# Side-chain changes in a nanobody against an archaeal protein

The target was an archaeal ribosomal protein eL8/eL30/eS12/Gadd45 domain-containing protein.

Target sequence: MAKKKDVGEELKVLRQKVQDGKAIVGKERVLKQLKSGTLSKVFLSSNCPEKVKEDIQYYAQLAKIPVIELEQNNVELGLFCKKNYFISVVGSIGE

Starting nanobody, numbered sequentially: QVQLQESGGGLVQAGGSLRLSCAASGNISSIDALGWYRQAPGKEREFVAAIQRNGSAGYADSVKGRFTISRDNAKNTVYLQMNSLKPEDTAVYYCASIDGLYWGQGTQVTVSS

Co-folded model of the target and the binder:
Amino acid sequence: MAKKKDVGEELKVLRQKVQDGKAIVGKERVLKQLKSGTLSKVFLSSNCPEKVKEDIQYYAQLAKIPVIELEQNNVELGLFCKKNYFISVVGSIGE
Amino acid sequence: QVQLQESGGGLVQAGGSLRLSCAASGNISSIDALGWYRQAPGKEREFVAAIQRNGSAGYADSVKGRFTISRDNAKNTVYLQMNSLKPEDTAVYYCASIDGLYWGQGTQVTVSS
Repeated sequence: MAKKKDVGEELKVLRQKVQDGKAIVGKERVLKQLKSGTLSKVFLSSNCPEKVKEDIQYYAQLAKIPVIELEQNNVELGLFCKKNYFISVVGSIGE
Repeated sequence: QVQLQESGGGLVQAGGSLRLSCAASGNISSIDALGWYRQAPGKEREFVAAIQRNGSAGYADSVKGRFTISRDNAKNTVYLQMNSLKPEDTAVYYCASIDGLYWGQGTQVTVSS
């Protein structure tokens, strides 16, 4: 399991990507981007449904994209991404 | 660095109300969302509510409809209005950034029957 400090550093990366407009939110959008190969990382909420997590991990492994499981739940992650809805999956664009 | 200072805790009867405040100071431009978390003795800390700088808010299911989070950006202060309090709301309440990097010292809320 990732230690709290390691996950905190990944959150800093995500924050920068959100500020830069380089965060893709939502399971379906992230899955599409995993197939195109433009993502650098995928972030999952702590309460991401198991089926969703399995699907994301499968395609991320094929695309060789790291998957980071956050300590934040889908309410917190949605707020972190500046949305007023729940978010369980976020991808960062890889440039 | 960011400092978070809670206030407003205390003893209240079931059905009563309390308003918690969290004043933020320091490099606050780096914080978009602040939230409230609580920890009862012998239990894990749990999310209560959080609010973005733009006012968008989210709540745990256990407090929806009873608690309201708000913020005053001019004062860099976040508030938690707690209505219809129940004994199970008894806990230390912490203000924190939702990325988990900054935490206040906590304020005790005790709800008696």

All structures and outcomes here came from computational predictions of the interface, and none was measured.

## 1. Position 101

Changing the binder's leucine 101 to proline, in CDR3, gave much lower predicted affinity than the starting design, which remained the reference. Leu101 had rested against target Lys12, whereas the variant could not be placed reliably. Proline may have removed that contact and distorted the loop.

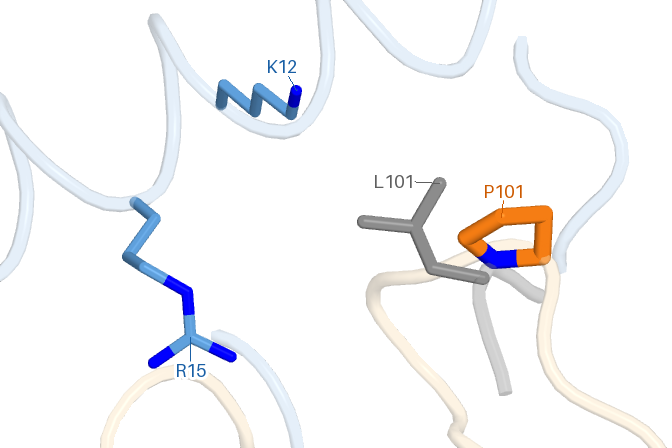
Leucine 101 to proline near target Lys12 and Arg15, with the old side chain gray, the new one orange and target residues blue. Throughout, dashed lines are the polar contacts of just the one model drawn; the text follows the consensus of the predictions, so the two can differ.

## 2. Positions 30, 58 and 59

This candidate combined serine 30 to aspartate in CDR1 with glycine 58 to phenylalanine and tyrosine 59 to tryptophan in CDR2, and was predicted to bind far more weakly. Ser30 had grazed target Arg15, while the CDR2 pair lay by target Val75. No dependable complex emerged. The larger rings may have crowded the interface, but no change was tested alone here.

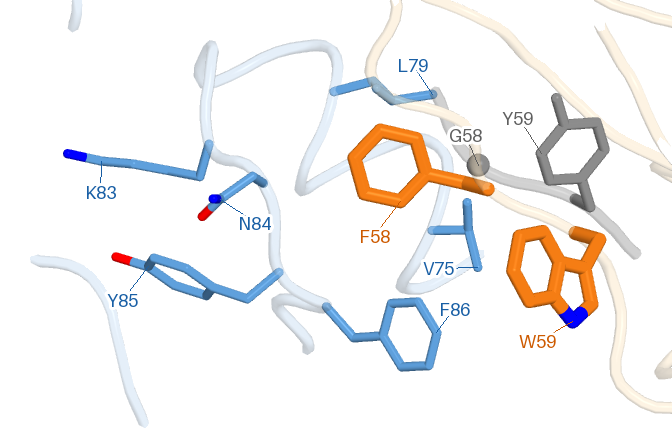
Glycine 58 to phenylalanine and tyrosine 59 to tryptophan, near target Val75, Leu79 and Lys83 through Phe86.

## 3. Positions 32, 59 and 99

Predicted affinity was much lower with aspartate 32 to asparagine, tyrosine 59 to threonine and aspartate 99 to glutamate, one change in each CDR. Asp32 and Asp99 had formed salt bridges with target Lys82 and Arg15, respectively. Neutralizing one and lengthening the other could have disrupted both, though the variant's placement was too uncertain to tell.

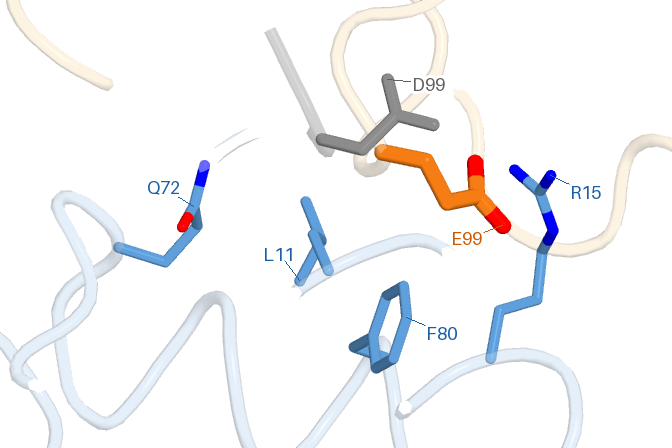
Aspartate 99 to glutamate among target Leu11, Arg15, Gln72 and Phe80.

## 4. Position 100

With glycine 100 changed to histidine in CDR3, the binder was predicted to bind far more tightly. Glycine had only brushed target Gln72. Histidine lay against target Glu71 and Gln72 and hydrogen-bonded to Glu76, suggesting that a ring able to donate hydrogen bonds suited this acidic patch. This candidate became the reference.

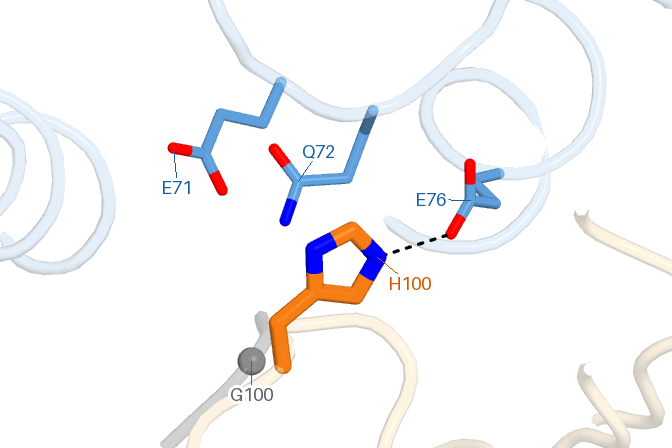
Glycine 100 to histidine beside target Glu71, Gln72 and Glu76.

## 5. Position 100

Changing histidine 100 to glutamine left predicted affinity far below the new reference. Glutamine only skimmed target Gln72 and Glu76, without histidine's hydrogen bond. Binder Ile98 also lost its backbone hydrogen bond to target Gln72, although it and binder Asp99 gained other contacts. Polarity alone apparently could not replace the ring, so His100 stayed.

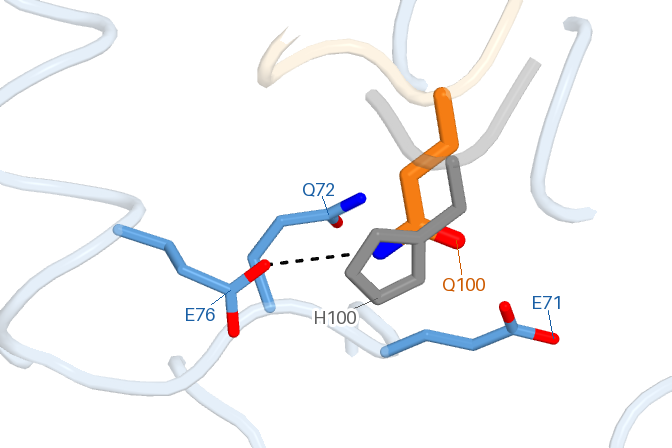
Histidine 100 to glutamine beside target Glu71, Gln72 and Glu76.

## 6. Positions 32, 58 and 100

Together, aspartate 32 to tryptophan, glycine 58 to methionine and histidine 100 to leucine made predicted affinity much lower. No trustworthy binding arrangement was found. Tryptophan could not reproduce the salt bridge to target Lys82, nor leucine the hydrogen bond to target Glu76, and methionine added bulk. Any of these might have contributed.

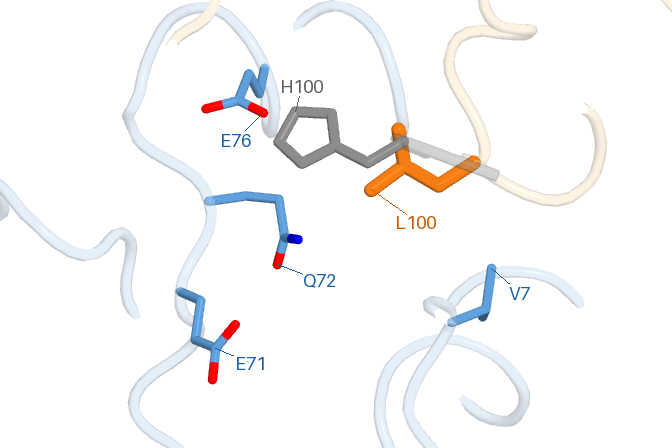
Histidine 100 to leucine near target Val7, Glu71, Gln72 and Glu76.

## 7. Position 33

Changing alanine 33 to isoleucine in CDR1 left predicted affinity essentially unchanged. Alanine had made no consistent contact, while isoleucine reached target Leu79. Meanwhile, binder Ile98 traded contact with target Leu79 for Glu76, so packing may simply have been redistributed. The reference kept alanine.

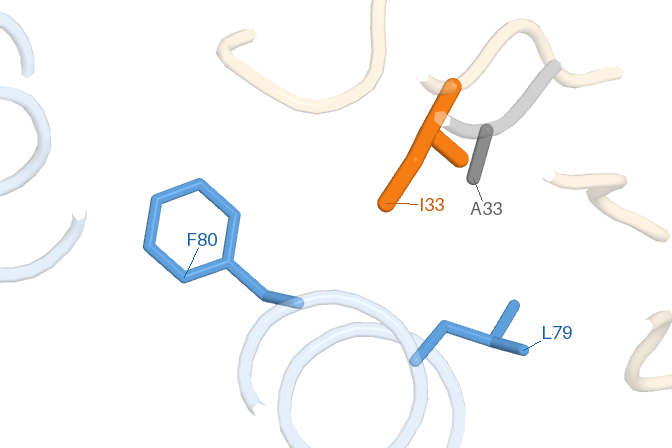
Alanine 33 to isoleucine beside target Leu79 and Phe80.

## 8. Position 30

On its own, serine 30 to aspartate gave about the same predicted affinity as the reference. Serine had no stable partner, and aspartate only grazed target Arg15. The opposite charges formed no salt bridge, and the candidate was set aside.

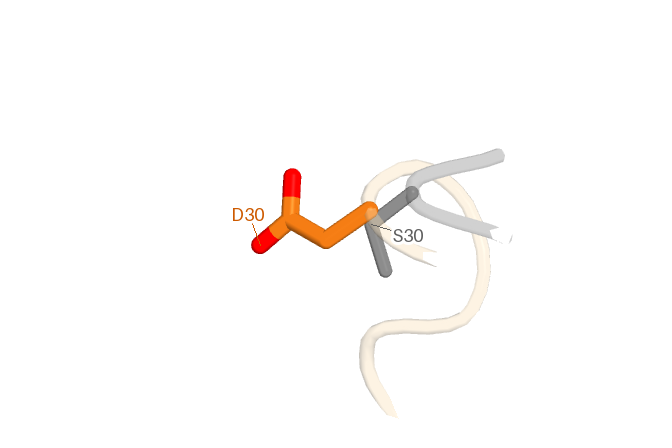
Serine 30 to aspartate, with no target residue close enough to draw.

## 9. Position 51

The candidate changing isoleucine 51 to tryptophan in CDR2 was predicted to bind more weakly. A faint contact with target Leu79 disappeared, which hardly explained the result. The large ring may have disturbed the nanobody's own packing.

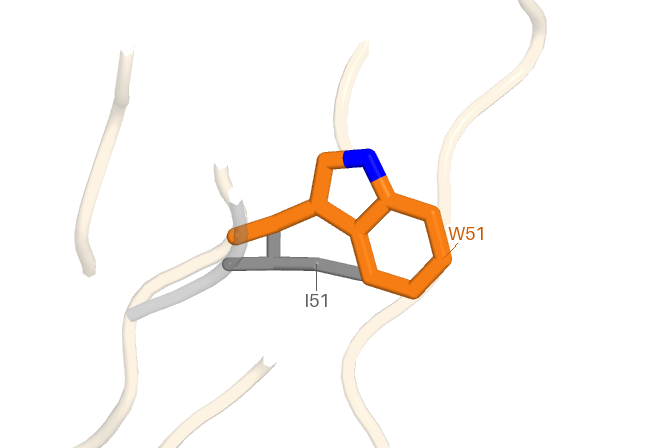
Isoleucine 51 to tryptophan, with no target residue near enough to show.

## 10. Position 58

Predicted affinity was far lower after changing glycine 58 to serine. Glycine had lightly touched target Val75 and Leu79. Serine sat against Leu79, but binder His100 lost its packing with target Gln72. Even a small side chain here may have shifted the binder, gaining one contact at the expense of another.

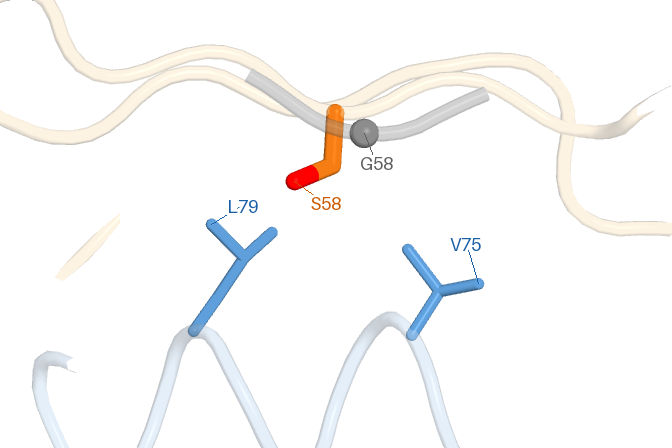
Glycine 58 to serine beside target Val75 and Leu79.

## 11. Positions 30, 56 and 99

Combining serine 30 to aspartate, serine 56 to glycine and aspartate 99 to isoleucine gave higher predicted affinity. In CDR3, position 99 exchanged its salt bridge to target Arg15 for packing against target Leu11, Lys12 and Phe80. Those residues offer nonpolar surface, including lysine's hydrocarbon stem, which plausibly suited isoleucine.

Unlike serine, Asp30 engaged the target, through a salt bridge to Lys12 and a backbone hydrogen bond to Arg15. In CDR2, Gly56 still brushed target Leu79 but no longer Asn84. The gain could not be assigned to one change, and all three entered the new reference.

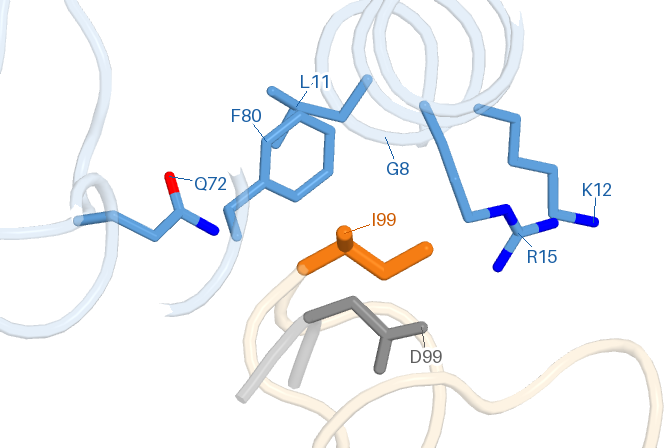
Aspartate 99 to isoleucine among target Leu11, Lys12, Arg15 and Phe80.

## 12. Position 33

Changing alanine 33 to isoleucine on this reference produced a candidate predicted to bind more tightly. Where alanine had lacked a steady partner, isoleucine lightly met target Leu79, Phe80 and Lys82. Binder Ser29 gained a backbone hydrogen bond to target Arg15, binder Tyr102 hydrogen-bonded to target Lys12, and binder Ile98 again traded target Leu79 for Glu76.

The benefit therefore seemed indirect and, given the neutral result of candidate 7, dependent on the surrounding sequence. Ile33 was carried forward.

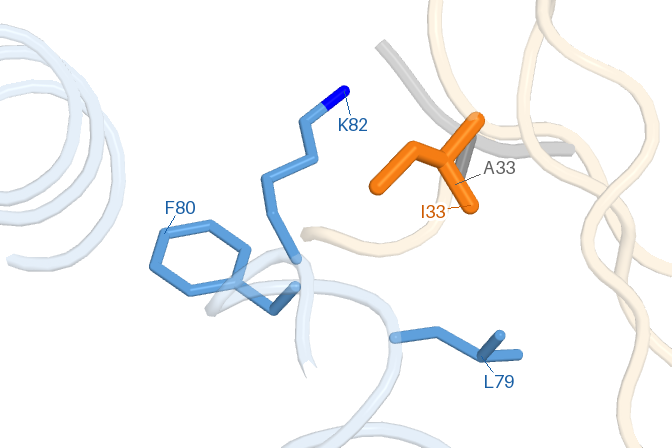
Alanine 33 to isoleucine near target Leu79, Phe80 and Lys82.

## 13. Positions 32, 98 and 101

With aspartate 32 to tyrosine, isoleucine 98 to valine and leucine 101 to phenylalanine, predicted affinity was much lower. In the reference, Asp32 paired with target Lys82, Ile98 lay against target Glu76 and Phe80, and Leu101 against target Gly8 and Lys12. The variant's position was unresolved, leaving lost charge and altered CDR3 shape as possible causes.

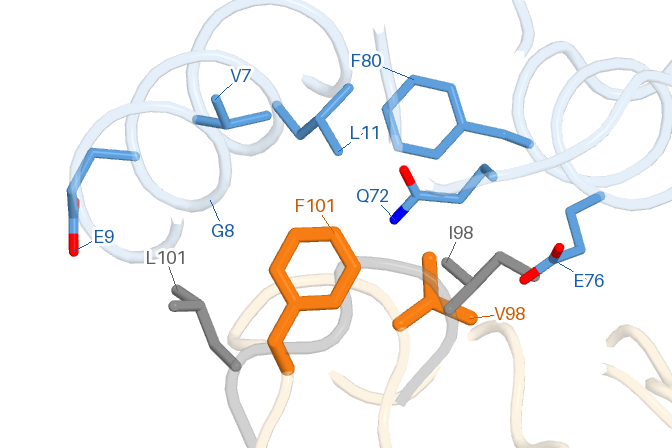
Isoleucine 98 to valine and leucine 101 to phenylalanine, overlaid on the reference pose near target Gly8, Leu11, Gln72, Glu76 and Phe80.

## 14. Position 50

A change of alanine 50 to serine in CDR2 made predicted affinity far lower. Alanine had just reached target Leu79, and the variant yielded no reliable complex. A hydroxyl group may have been too polar or too large beside that leucine.

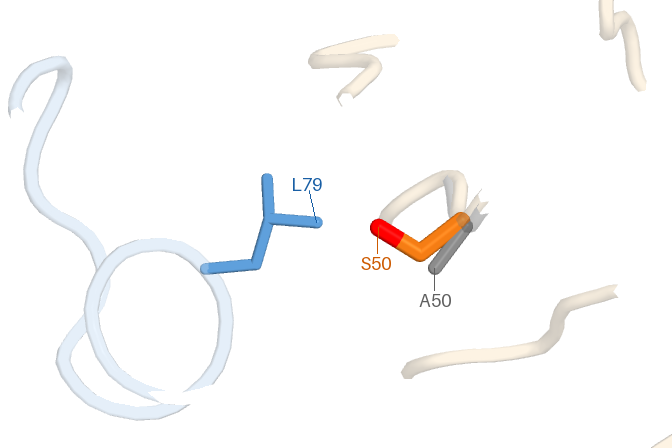
Alanine 50 to serine, overlaid on the reference pose beside target Leu79.

## 15. Position 30

After reverting aspartate 30 to serine, the binder was predicted to bind more weakly. Asp30's salt bridge, by then with target Arg15, vanished. So did the links from binder Ser29, Asp32 and Tyr102 to target Arg15, Lys82 and Lys12, respectively. This isolated a contribution from Asp30, which seemed to support a wider polar network in this sequence, and it was retained.

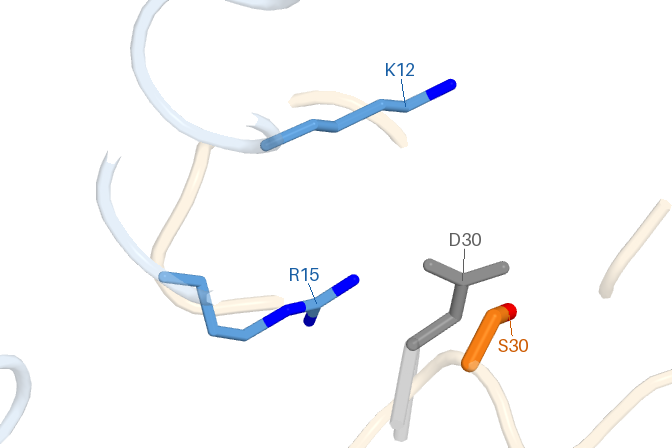
Aspartate 30 to serine near target Lys12 and Arg15.

## 16. Position 50

Changing alanine 50 to tryptophan gave much lower predicted affinity. Alanine's slight contact with target Leu79 gave way to an uncertain binding geometry. Together with the serine result, this suggested a site suited to a small, nonpolar side chain.

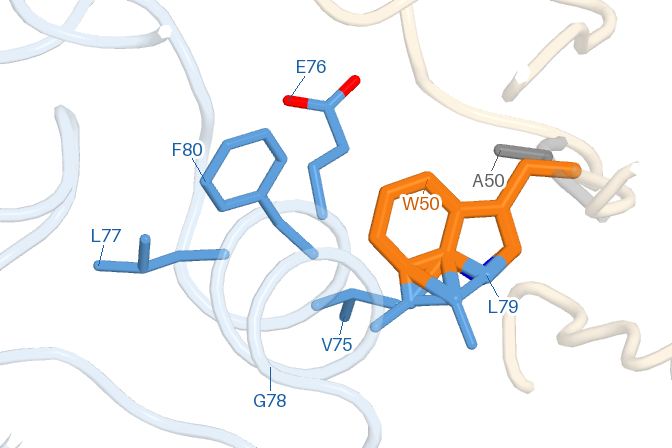
Alanine 50 to tryptophan beside target Val75 through Phe80.

## The resulting design

Candidate 12 was the best overall, with a confidently modelled interface and far higher predicted affinity than the start. It carried serine 30 to aspartate, alanine 33 to isoleucine, serine 56 to glycine, aspartate 99 to isoleucine and glycine 100 to histidine.

Final sequence: QVQLQESGGGLVQAGGSLRLSCAASGNISDIDILGWYRQAPGKEREFVAAIQRNGGAGYADSVKGRFTISRDNAKNTVYLQMNSLKPEDTAVYYCASIIHLYWGQGTQVTVSS

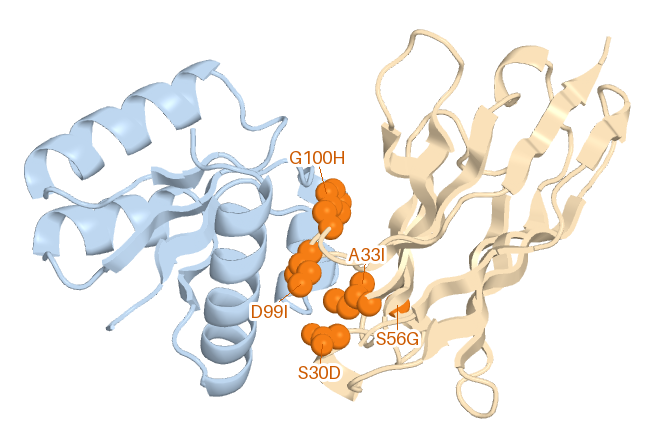
The final complex, with the target pale blue, the binder pale orange and side chains differing from the start as orange spheres.

## What this target wanted from a binder

In CDR3, the predictions favored histidine at 100, hydrogen-bonding to target Glu71 and Glu76. It was flanked by aliphatic Ile98, Ile99 and Leu101, which covered target Gly8, Leu11, Lys12 and Phe80, although Ile99's contribution was never isolated. In CDR1, they favored acidic residues at 30 and 32, facing target Arg15 and Lys82. Asp30 and Ile33 helped only alongside other changes.

Binder Tyr37 and Phe47 in the framework met target Val75 and Glu76 between them, while binder Gln52 and Tyr102 hydrogen-bonded to the target's Leu79 backbone and to Lys12, respectively.

The predictions argued against proline at 101, glutamine at 100, tryptophan at 51, and the larger residues tried in place of Ala50 and Gly58. Those two small binder residues scarcely contacted the target, yet even serine at either made predicted affinity much lower.